# Reading the interface between a minibinder and an Hsp20 protein

The target is an Hsp20/alpha crystallin family protein from the archaeal order Sulfolobales. Its site consists mainly of a helical stretch near the N-terminus, along with a few loop and strand residues.

Target sequence: MSFMYYLEKELQKRSEELSRGFYELVYPPVDMYEEGGYLVVVADLAGFNKEKIKARISGQNELIIEAEREITEPGVKYLTQRPKYVRKVIKLPFNVAKEAEISGKYENGVLTIRIPIAGTSVIKIE

The binder has 64 residues, with an N-terminal loop followed by two helices.

Starting binder sequence: NHALSIRQLEAMIALAEEQLKTAREARDANEEGSERYKKFQSLINELEVLHDEMMAVLAAMRSQ

Co-folded model of the target and the binder:
């Protein structure tokens, strides 16, 4: 084994770490909008196990999405960009009420979180 | 005798160049001195070192 072989192995390892690291800083892409008295947050998070996805409200106005996965890439590699870890902090446009009933759904690789907007009431129609 | 082909190394270099461009744009979208600005700047610094090292190895491979 030559010195060049070990140098090349180290460069490959470093390249993979930095390339994944970039996307781990920016992933996932997120849309946020209002619908029917709810703030809806939609994140593209394909390829994660539902049980490895965690979402929580911090400080009343931050949504934190965390996820992790294992990635196996057999054979000769040319590009290695898929993130293994995700931590996204989303500043919400309002404080979340203490008793808010927040729901989340992960389906078809899409995470959807619905947060009630304070002061929204359901009007019962007889 | 080589862990990488020239084709692989060229792909790695092209990736680093694209990542540098994107990371600089992402850095500049944040306020100087912010934690995210610093994180992207740190990534940029490491990518620049890696890029230089990969270019040197590529030149050595091509001279063989």

Every structure and binding outcome here comes from computation, with no experimental measurement behind it. Each variant is built on the running best, initially the starting design, and compared with it. Residues belong to the binder unless marked as the target's.

## The N-terminal loop and helix 1

What is the expected affinity change for Arg7→Val with Gln8→Phe, both in helix 1?

Prediction: None to speak of. Arg7 lies against target Tyr78, while Gln8 touches target Val76 and Tyr78 and hydrogen-bonds to the backbone of target Lys77. Val7 has no lasting partner, and Phe8 rests against target Glu8 and Gln12. Ser5 replaces His2 in hydrogen-bonding to target Glu8. Gains and losses appear to cancel, and the starting design stays.

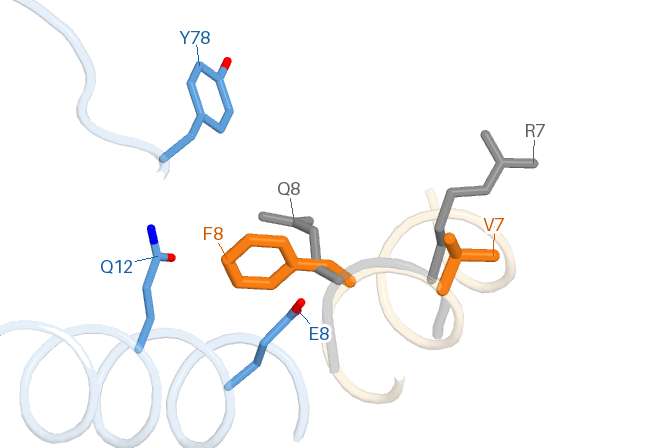
Arg7→Val and Gln8→Phe near target Glu8, Gln12 and Tyr78, with the old binder laid onto the new pose, old side chains gray, new ones orange and target residues blue. In every panel, a dashed line is a polar contact in that particular model; the discussion ignores those that don't recur across predictions.

Does Asn1→Asp in the loop, with Gln19→His in helix 1, impair binding?

Prediction: No, it improves predicted binding. Both original residues only graze the target. Asp1 now hydrogen-bonds to target Ser2 and leans on target Tyr5, while His19 fits against target Ser19 and hydrogen-bonds to it. Histidine's ring can donate or accept a hydrogen bond, which suits a serine hydroxyl. Either edit could account for the gain, which comes despite lost contacts with target Val76 and Tyr78. Both enter the running best.

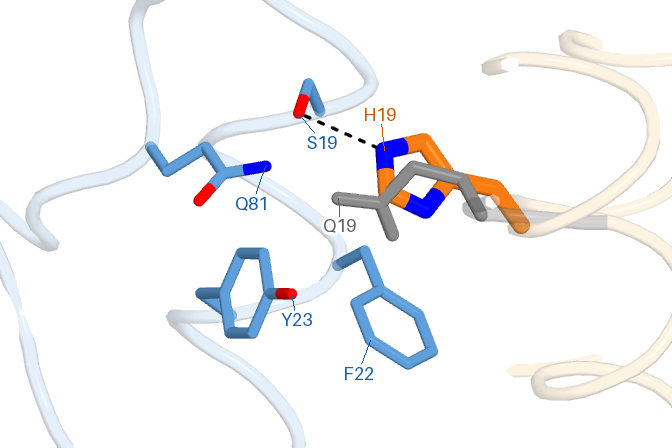
Gln19→His beside target Ser19, Phe22, Tyr23 and Gln81.

Say we put His2→Tyr and Ala3→Val into the loop. Gain, loss, or no real change in binding?

Prediction: A large loss. In the running best, His2 and the Ala3 backbone hydrogen-bond to target Glu8, and Ala3 nestles against target Tyr5 and Lys9. The variant cannot be placed reliably on the target. Larger side chains may crowd this loop, but there are no new contacts to confirm that. Neither edit is kept.

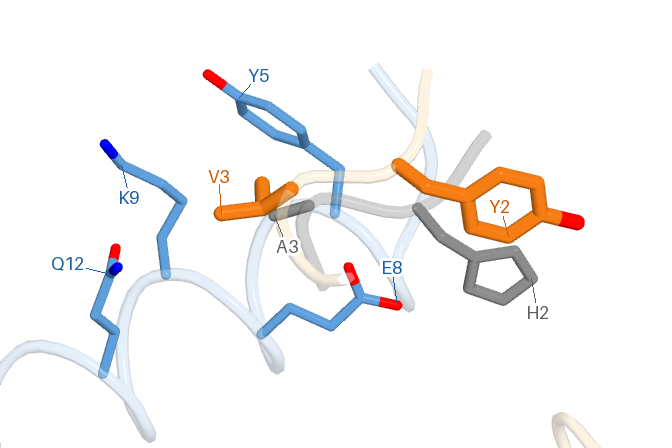
His2→Tyr and Ala3→Val with target Tyr5, Glu8, Lys9 and Gln12.

## Along the target's helical stretch

Sort Glu35→Arg with Leu43→Val, both in helix 2: stronger binder, weaker binder, or no change?

Prediction: Weaker binder. Glu35 forms a salt bridge with target Arg87, which the positively charged Arg35 cannot replace. Leu43 spans target Leu18, Phe22 and Leu25, whereas the shorter valine only brushes the latter two. Either loss could explain the result, and the running best stands.

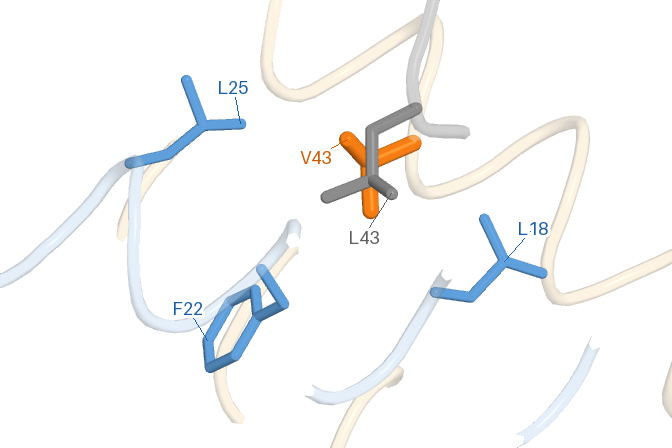
Leu43→Val facing target Leu18, Phe22 and Leu25.

Is there any binding benefit from Met12→Leu and Ala23→Met in helix 1?

Prediction: None; the pair is a large liability. Met12 sits against target Gln12, and Ala23 against target Phe22. No dependable bound arrangement emerges after the edits. Branching at position 12 or bulk at position 23 might spoil the fit. Both edits are dropped.

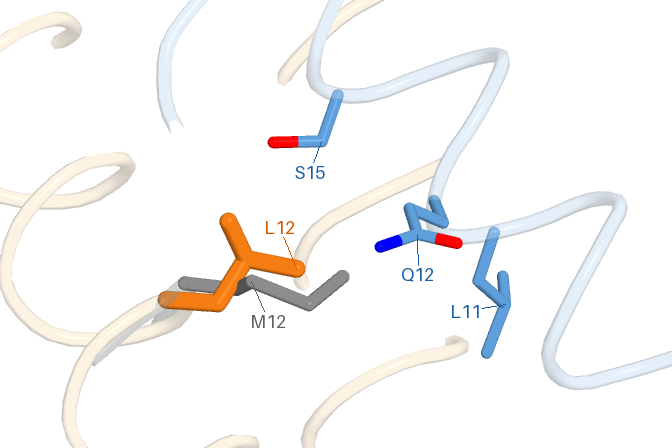
Met12→Leu near target Leu11, Gln12 and Ser15, with the variant laid onto the earlier pose.

How is affinity expected to change with Leu4→Gln in the loop and Glu53→Phe in helix 2?

Prediction: Hardly at all. Gln4 gives up the packing and backbone hydrogen bond that Leu4 makes with target Glu8, while Phe53 touches target Leu11 just as Glu53 does. Asp1 and His2 lose hydrogen bonds, perhaps offset by new contacts from Ser5, His19 and Met61. The running best is unchanged.

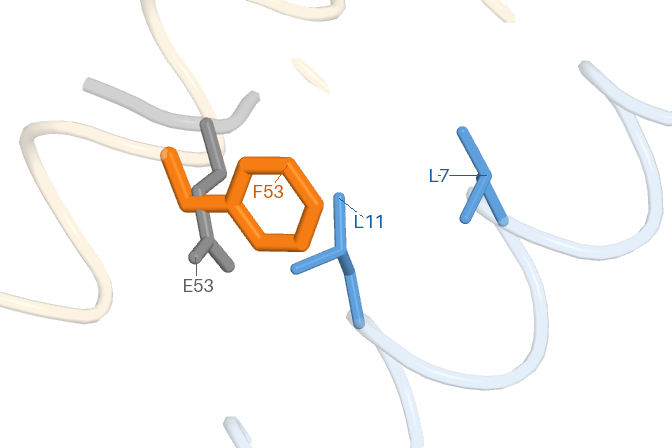
Glu53→Phe beside target Leu7 and Leu11.

Do Glu35→Ser and Val57→Lys in helix 2 impair binding?

Prediction: Yes, modelled binding is impaired. Ser35 loses the salt bridge to target Arg87. Val57 covers target Leu7 and Leu11, but Lys57 lies against target Phe22 and Val26 because the binder docks differently. A charge probably suits the leucine patch poorly, although its effect cannot be separated from the lost bridge. The pair is discarded.

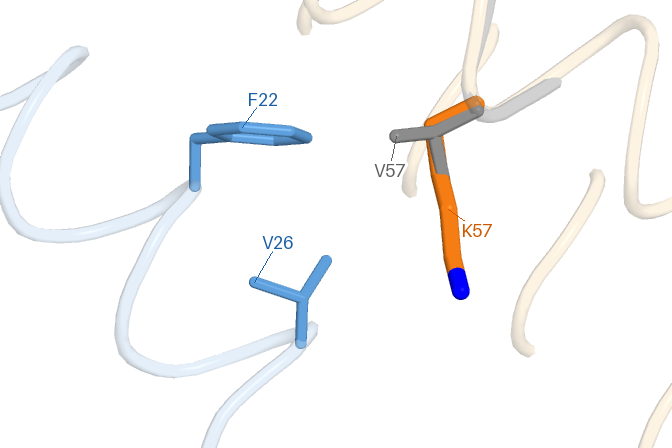
Val57→Lys with target Phe22 and Val26, the old binder overlaid on the new pose.

Suppose helix 2 receives Phe40→Ile and Leu50→Gln. Gain, loss, or no real change?

Prediction: Loss. Phe40 covers target Leu25 and Val26, whereas Ile40 scarcely reaches the leucine. Leu50 sits among target Leu11, Arg14, Ser15 and Leu18. Gln50 retains part of that packing and hydrogen-bonds to the backbone of target Leu11, while Leu43 and Glu53 lose packing nearby. The new bond apparently does not repay the reduced nonpolar contact, and neither edit is retained.

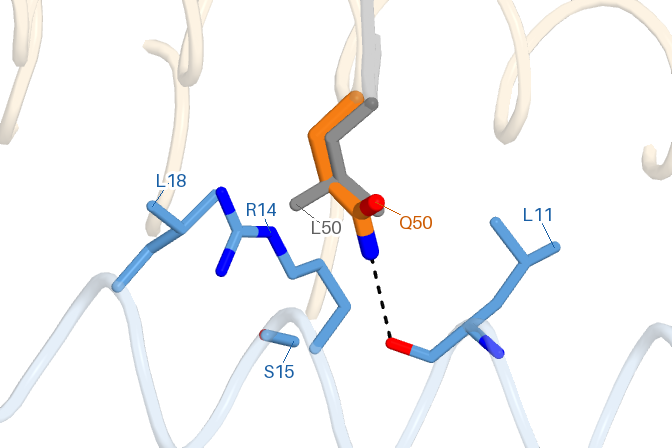
Leu50→Gln among target Leu11, Arg14, Ser15 and Leu18.

Where does Ala23→Ser in helix 1, with Glu53→Asp in helix 2, belong: stronger binder, weaker binder, or no change?

Prediction: Stronger binder. Glu53 rests on target Leu11, which offers nothing to its charge. The shorter Asp53 instead forms a salt bridge with target Arg14. Ser23 touches target Phe22 less than alanine does, so the bridge is the likelier explanation, though neither edit is tested alone. Both join the running best.

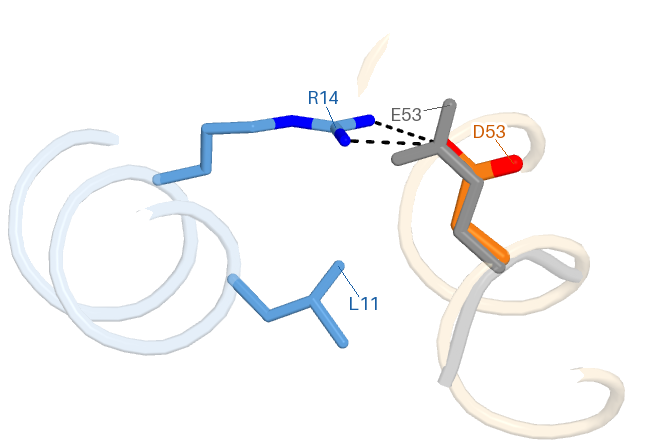
Glu53→Asp with target Leu11 and Arg14.

## The middle of the interface and its flanks

Does binding benefit from Leu15→Glu in helix 1 and Phe40→Asp in helix 2?

Prediction: No, it suffers greatly. Leu15 only skims target Ser19, Leu79 and Gln81, but Phe40 lies against target Leu25 and Val26. The variant has no trustworthy placement. Putting a small, charged aspartate on that greasy patch is a plausible cause, and Glu15 may contribute. The running best stays.

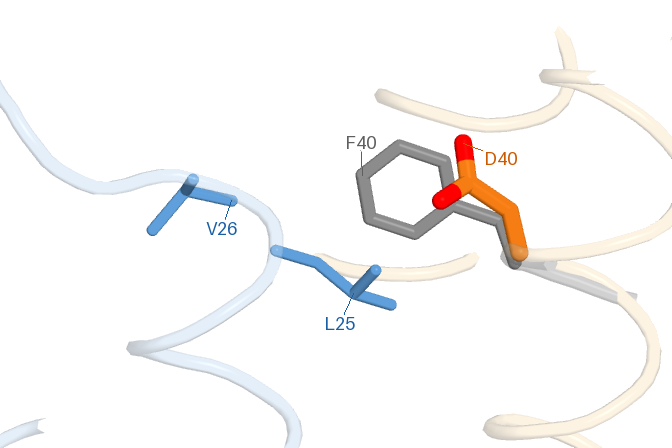
Phe40→Asp near target Leu25 and Val26, with the variant superimposed on the earlier pose.

What affinity change is expected from His2→Phe in the loop and Leu15→Tyr in helix 1?

Prediction: A large decrease. A phenylalanine side chain cannot reproduce the hydrogen bond from His2 to target Glu8, and tyrosine adds bulk where Leu15 makes only glancing contact. The modelled complex is too uncertain to show which matters. Neither edit carries forward.

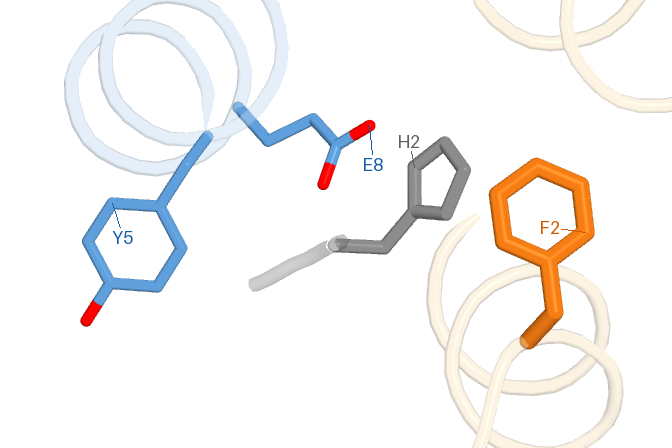
His2→Phe near target Tyr5 and Glu8, with the variant laid onto the earlier pose.

Is binding impaired by Lys39→Ile and Leu50→Gln in helix 2?

Prediction: Yes. Lys39 lies along target Leu25, close to the like charge of target Arg87. Removing that charge might seem helpful, but the binder adopts another pose, with Ile39 on target Glu8 and Gln50 meeting target Ser19 and Phe22. This second setback involving Gln50 suggests that leucine helps seat the helix. The edits are set aside.

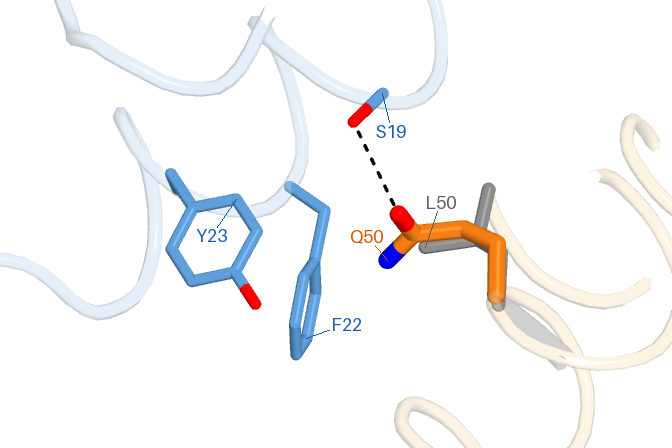
Leu50→Gln with target Ser19, Phe22 and Tyr23, the old binder laid onto the new pose.

Say we introduce Leu15→Arg in helix 1 and Glu46→Asp in helix 2. Gain, loss, or no real change?

Prediction: Gain. Arg15 settles against target Leu79, which Leu15 hardly reaches. Arginine's long, flexible chain may supply packing while leaving its charged tip in water. Asp46 keeps the contact that Glu46 makes with target Leu18. The credit belongs to the pair, and both enter the running best.

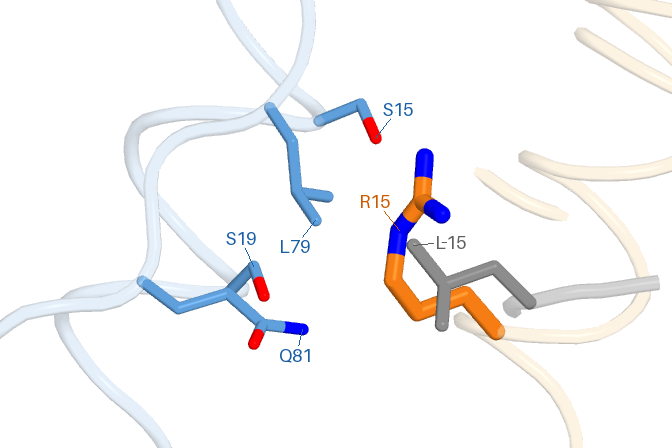
Leu15→Arg with target Ser15, Ser19, Leu79 and Gln81.

## The ends and faces of the binder's helices

Classify Arg36→Leu with Met61→Arg, at opposite ends of helix 2: stronger binder, weaker binder, or no change?

Prediction: Weaker binder. Arg36 hydrogen-bonds to the backbone of target Leu25 and Arg87, which a leucine side chain cannot do, and Met61 touches target Glu8. The binder shifts, bringing Leu36 onto target Met4 and Tyr5 and Arg61 near the positive charge of target Lys88. Lost bonds and repulsion may both contribute. Neither edit is kept.

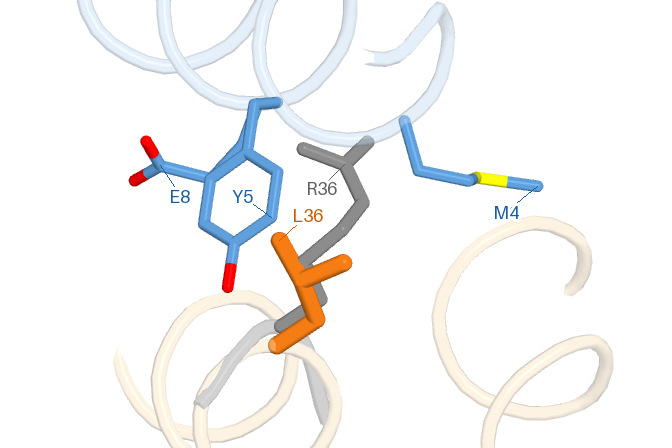
Arg36→Leu with target Met4, Tyr5 and Glu8, the old binder overlaid on the new pose.

Any binding benefit from Met12→Leu in helix 1 and Glu35→Thr in helix 2?

Prediction: None; the computed penalty is large. Met12 contacts target Leu11 in the running best, whereas Leu12 meets target Gln12. Thr35 loses the bridge to target Arg87, and Asp1 and His2 lose hydrogen bonds as well. Loosening both ends of the interface together may explain the size of the drop. The running best holds.

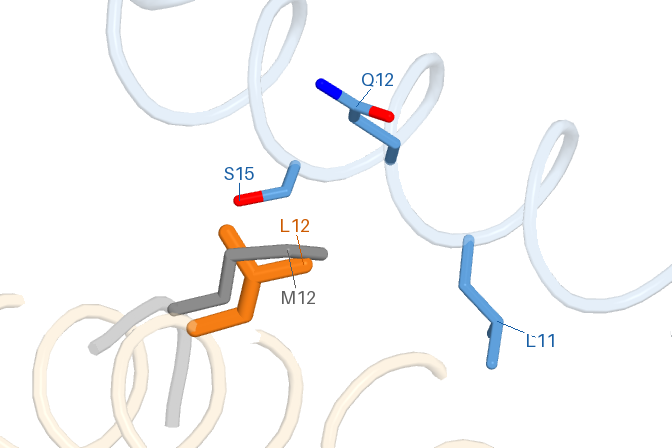
Met12→Leu beside target Leu11, Gln12 and Ser15.

What is the expected affinity change for Met12→Ser with His19→Thr in helix 1?

Prediction: A large decrease. Ser12 no longer reaches target Leu11. His19 hydrogen-bonds to target Ser19 and by now also touches target Phe22 and Tyr23; Thr19 keeps only the phenylalanine contact. Asp1 and His2 again lose bonds. New contacts, including a salt bridge from Arg15 to target Glu16, apparently cannot compensate for the smaller side chains. Both edits are dropped.

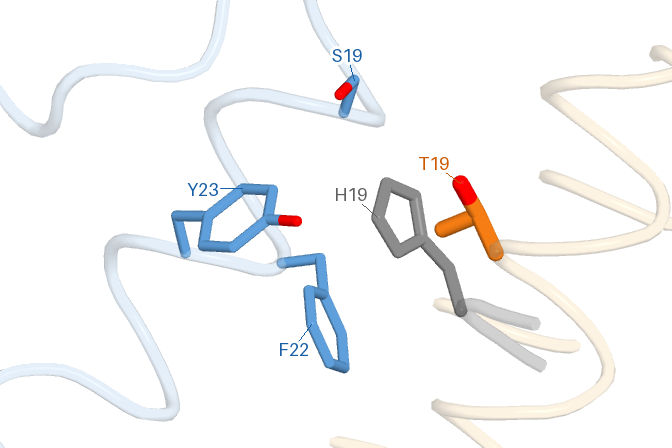
His19→Thr facing target Ser19, Phe22 and Tyr23.

Do Thr22→Ile in helix 1 and Ser34→Gly in the loop between the helices impair binding?

Prediction: No, expected binding is left about the same. Residue 22 touches target Phe22 either way, and neither Ser34 nor Gly34 has a persistent target partner. His19 loses its hydrogen bond to target Ser19 and its contact with target Tyr23; the contacts do not explain why this costs so little. The running best is retained.

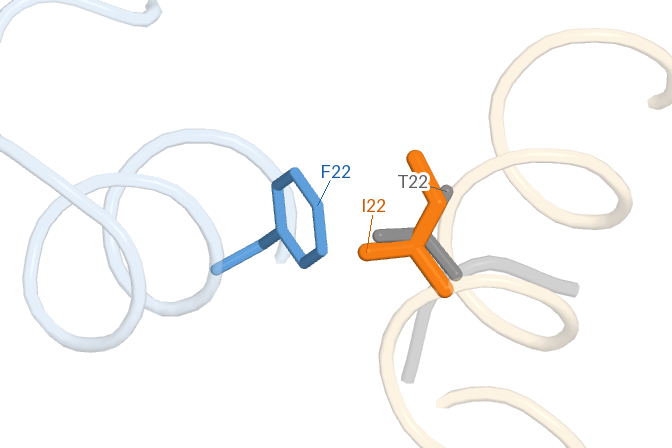
Thr22→Ile against target Phe22.

Suppose we build Glu35→Asp and Asp46→Trp into helix 2. Gain, loss, or no real change?

Prediction: Loss. Asp35 keeps the negative charge but not the bridge to target Arg87. Asp46 touches target Leu18, whereas Trp46 meets target Ser15, Ser19 and Leu79 in a different pose. Aspartate may be too short for the bridge, or the bulky tryptophan may displace the binder. The pair is not adopted.

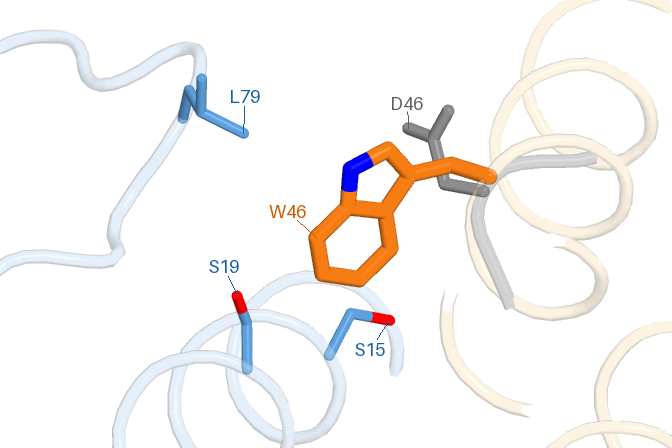
Asp46→Trp with target Ser15, Ser19 and Leu79, the old binder laid onto the new pose.

Sort Leu43→Thr with Met54→Tyr in helix 2: stronger binder, weaker binder, or no change?

Prediction: A much weaker binder. Leu43 fits against target Leu18, Phe22 and Leu25, and Met54 against target Leu11. The variant yields no convincing docked structure. A small polar threonine may underfill one patch while a rigid tyrosine crowds the other. Neither edit carries forward.

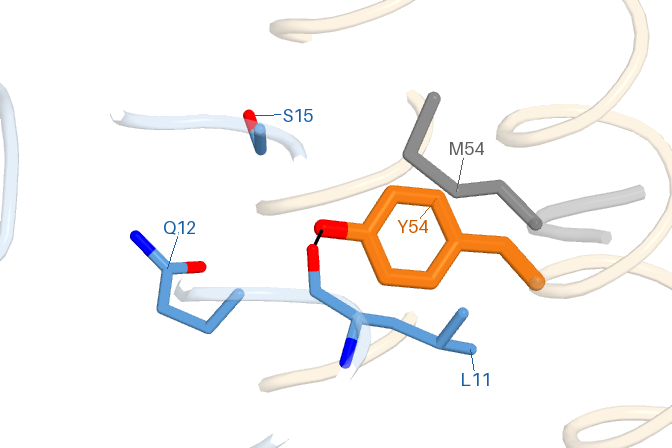
Met54→Tyr near target Leu11, Gln12 and Ser15.

## The whole interface

The best design overall carries Asn1→Asp, Leu15→Arg, Gln19→His, Ala23→Ser, Glu46→Asp and Glu53→Asp. It is predicted to bind far better than the starting design, and its interface is modelled with confidence.

Final binder sequence: DHALSIRQLEAMIARAEEHLKTSREARDANEEGSERYKKFQSLINDLEVLHDDMMAVLAAMRSQ

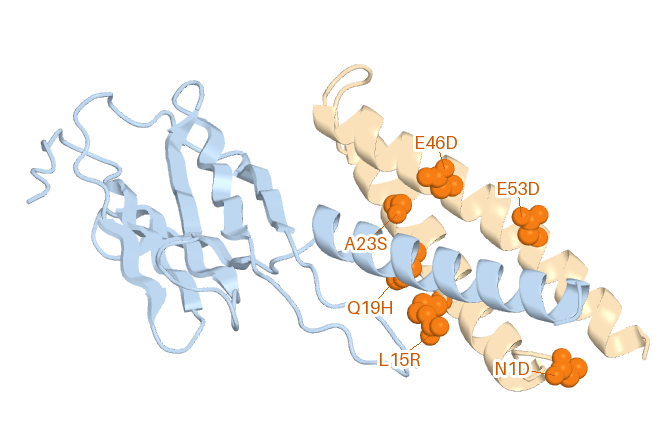
The final complex, with the target pale blue, the binder pale orange and side chains that differ from the start as orange spheres.

Because the edits come in pairs, the preferences at single positions are inferences. The predictions favor a hydrophobic face on helix 2: Phe40, Leu43, Leu47, Leu50, Met54 and Val57 follow the stripe formed by target Leu7, Leu11, Leu18, Phe22, Leu25 and Val26. Every variant that puts a smaller, more polar or charged residue on this face fares worse.

Around that core, the predictions favor polar side chains of suitable reach: Glu35 for target Arg87, Asp53 for target Arg14, and Arg36 for the target backbone. On helix 1, they favor flexible Met12 against target Leu11, long Arg15 against target Leu79, and the His19 ring beside target Ser19, Phe22 and Tyr23. In the loop, they favor Asp1 near target Ser2, followed by His2 and a small Ala3, although some variants lose loop hydrogen bonds at little cost.

Positions 4, 7, 8, 22 and 34 tolerate the edits tried. The predictions argue against replacing Met12 or Glu35, placing phenylalanine or tyrosine at position 2, adding bulk at positions 23 or 46, and trading the packing of helix 2 for a new hydrogen bond.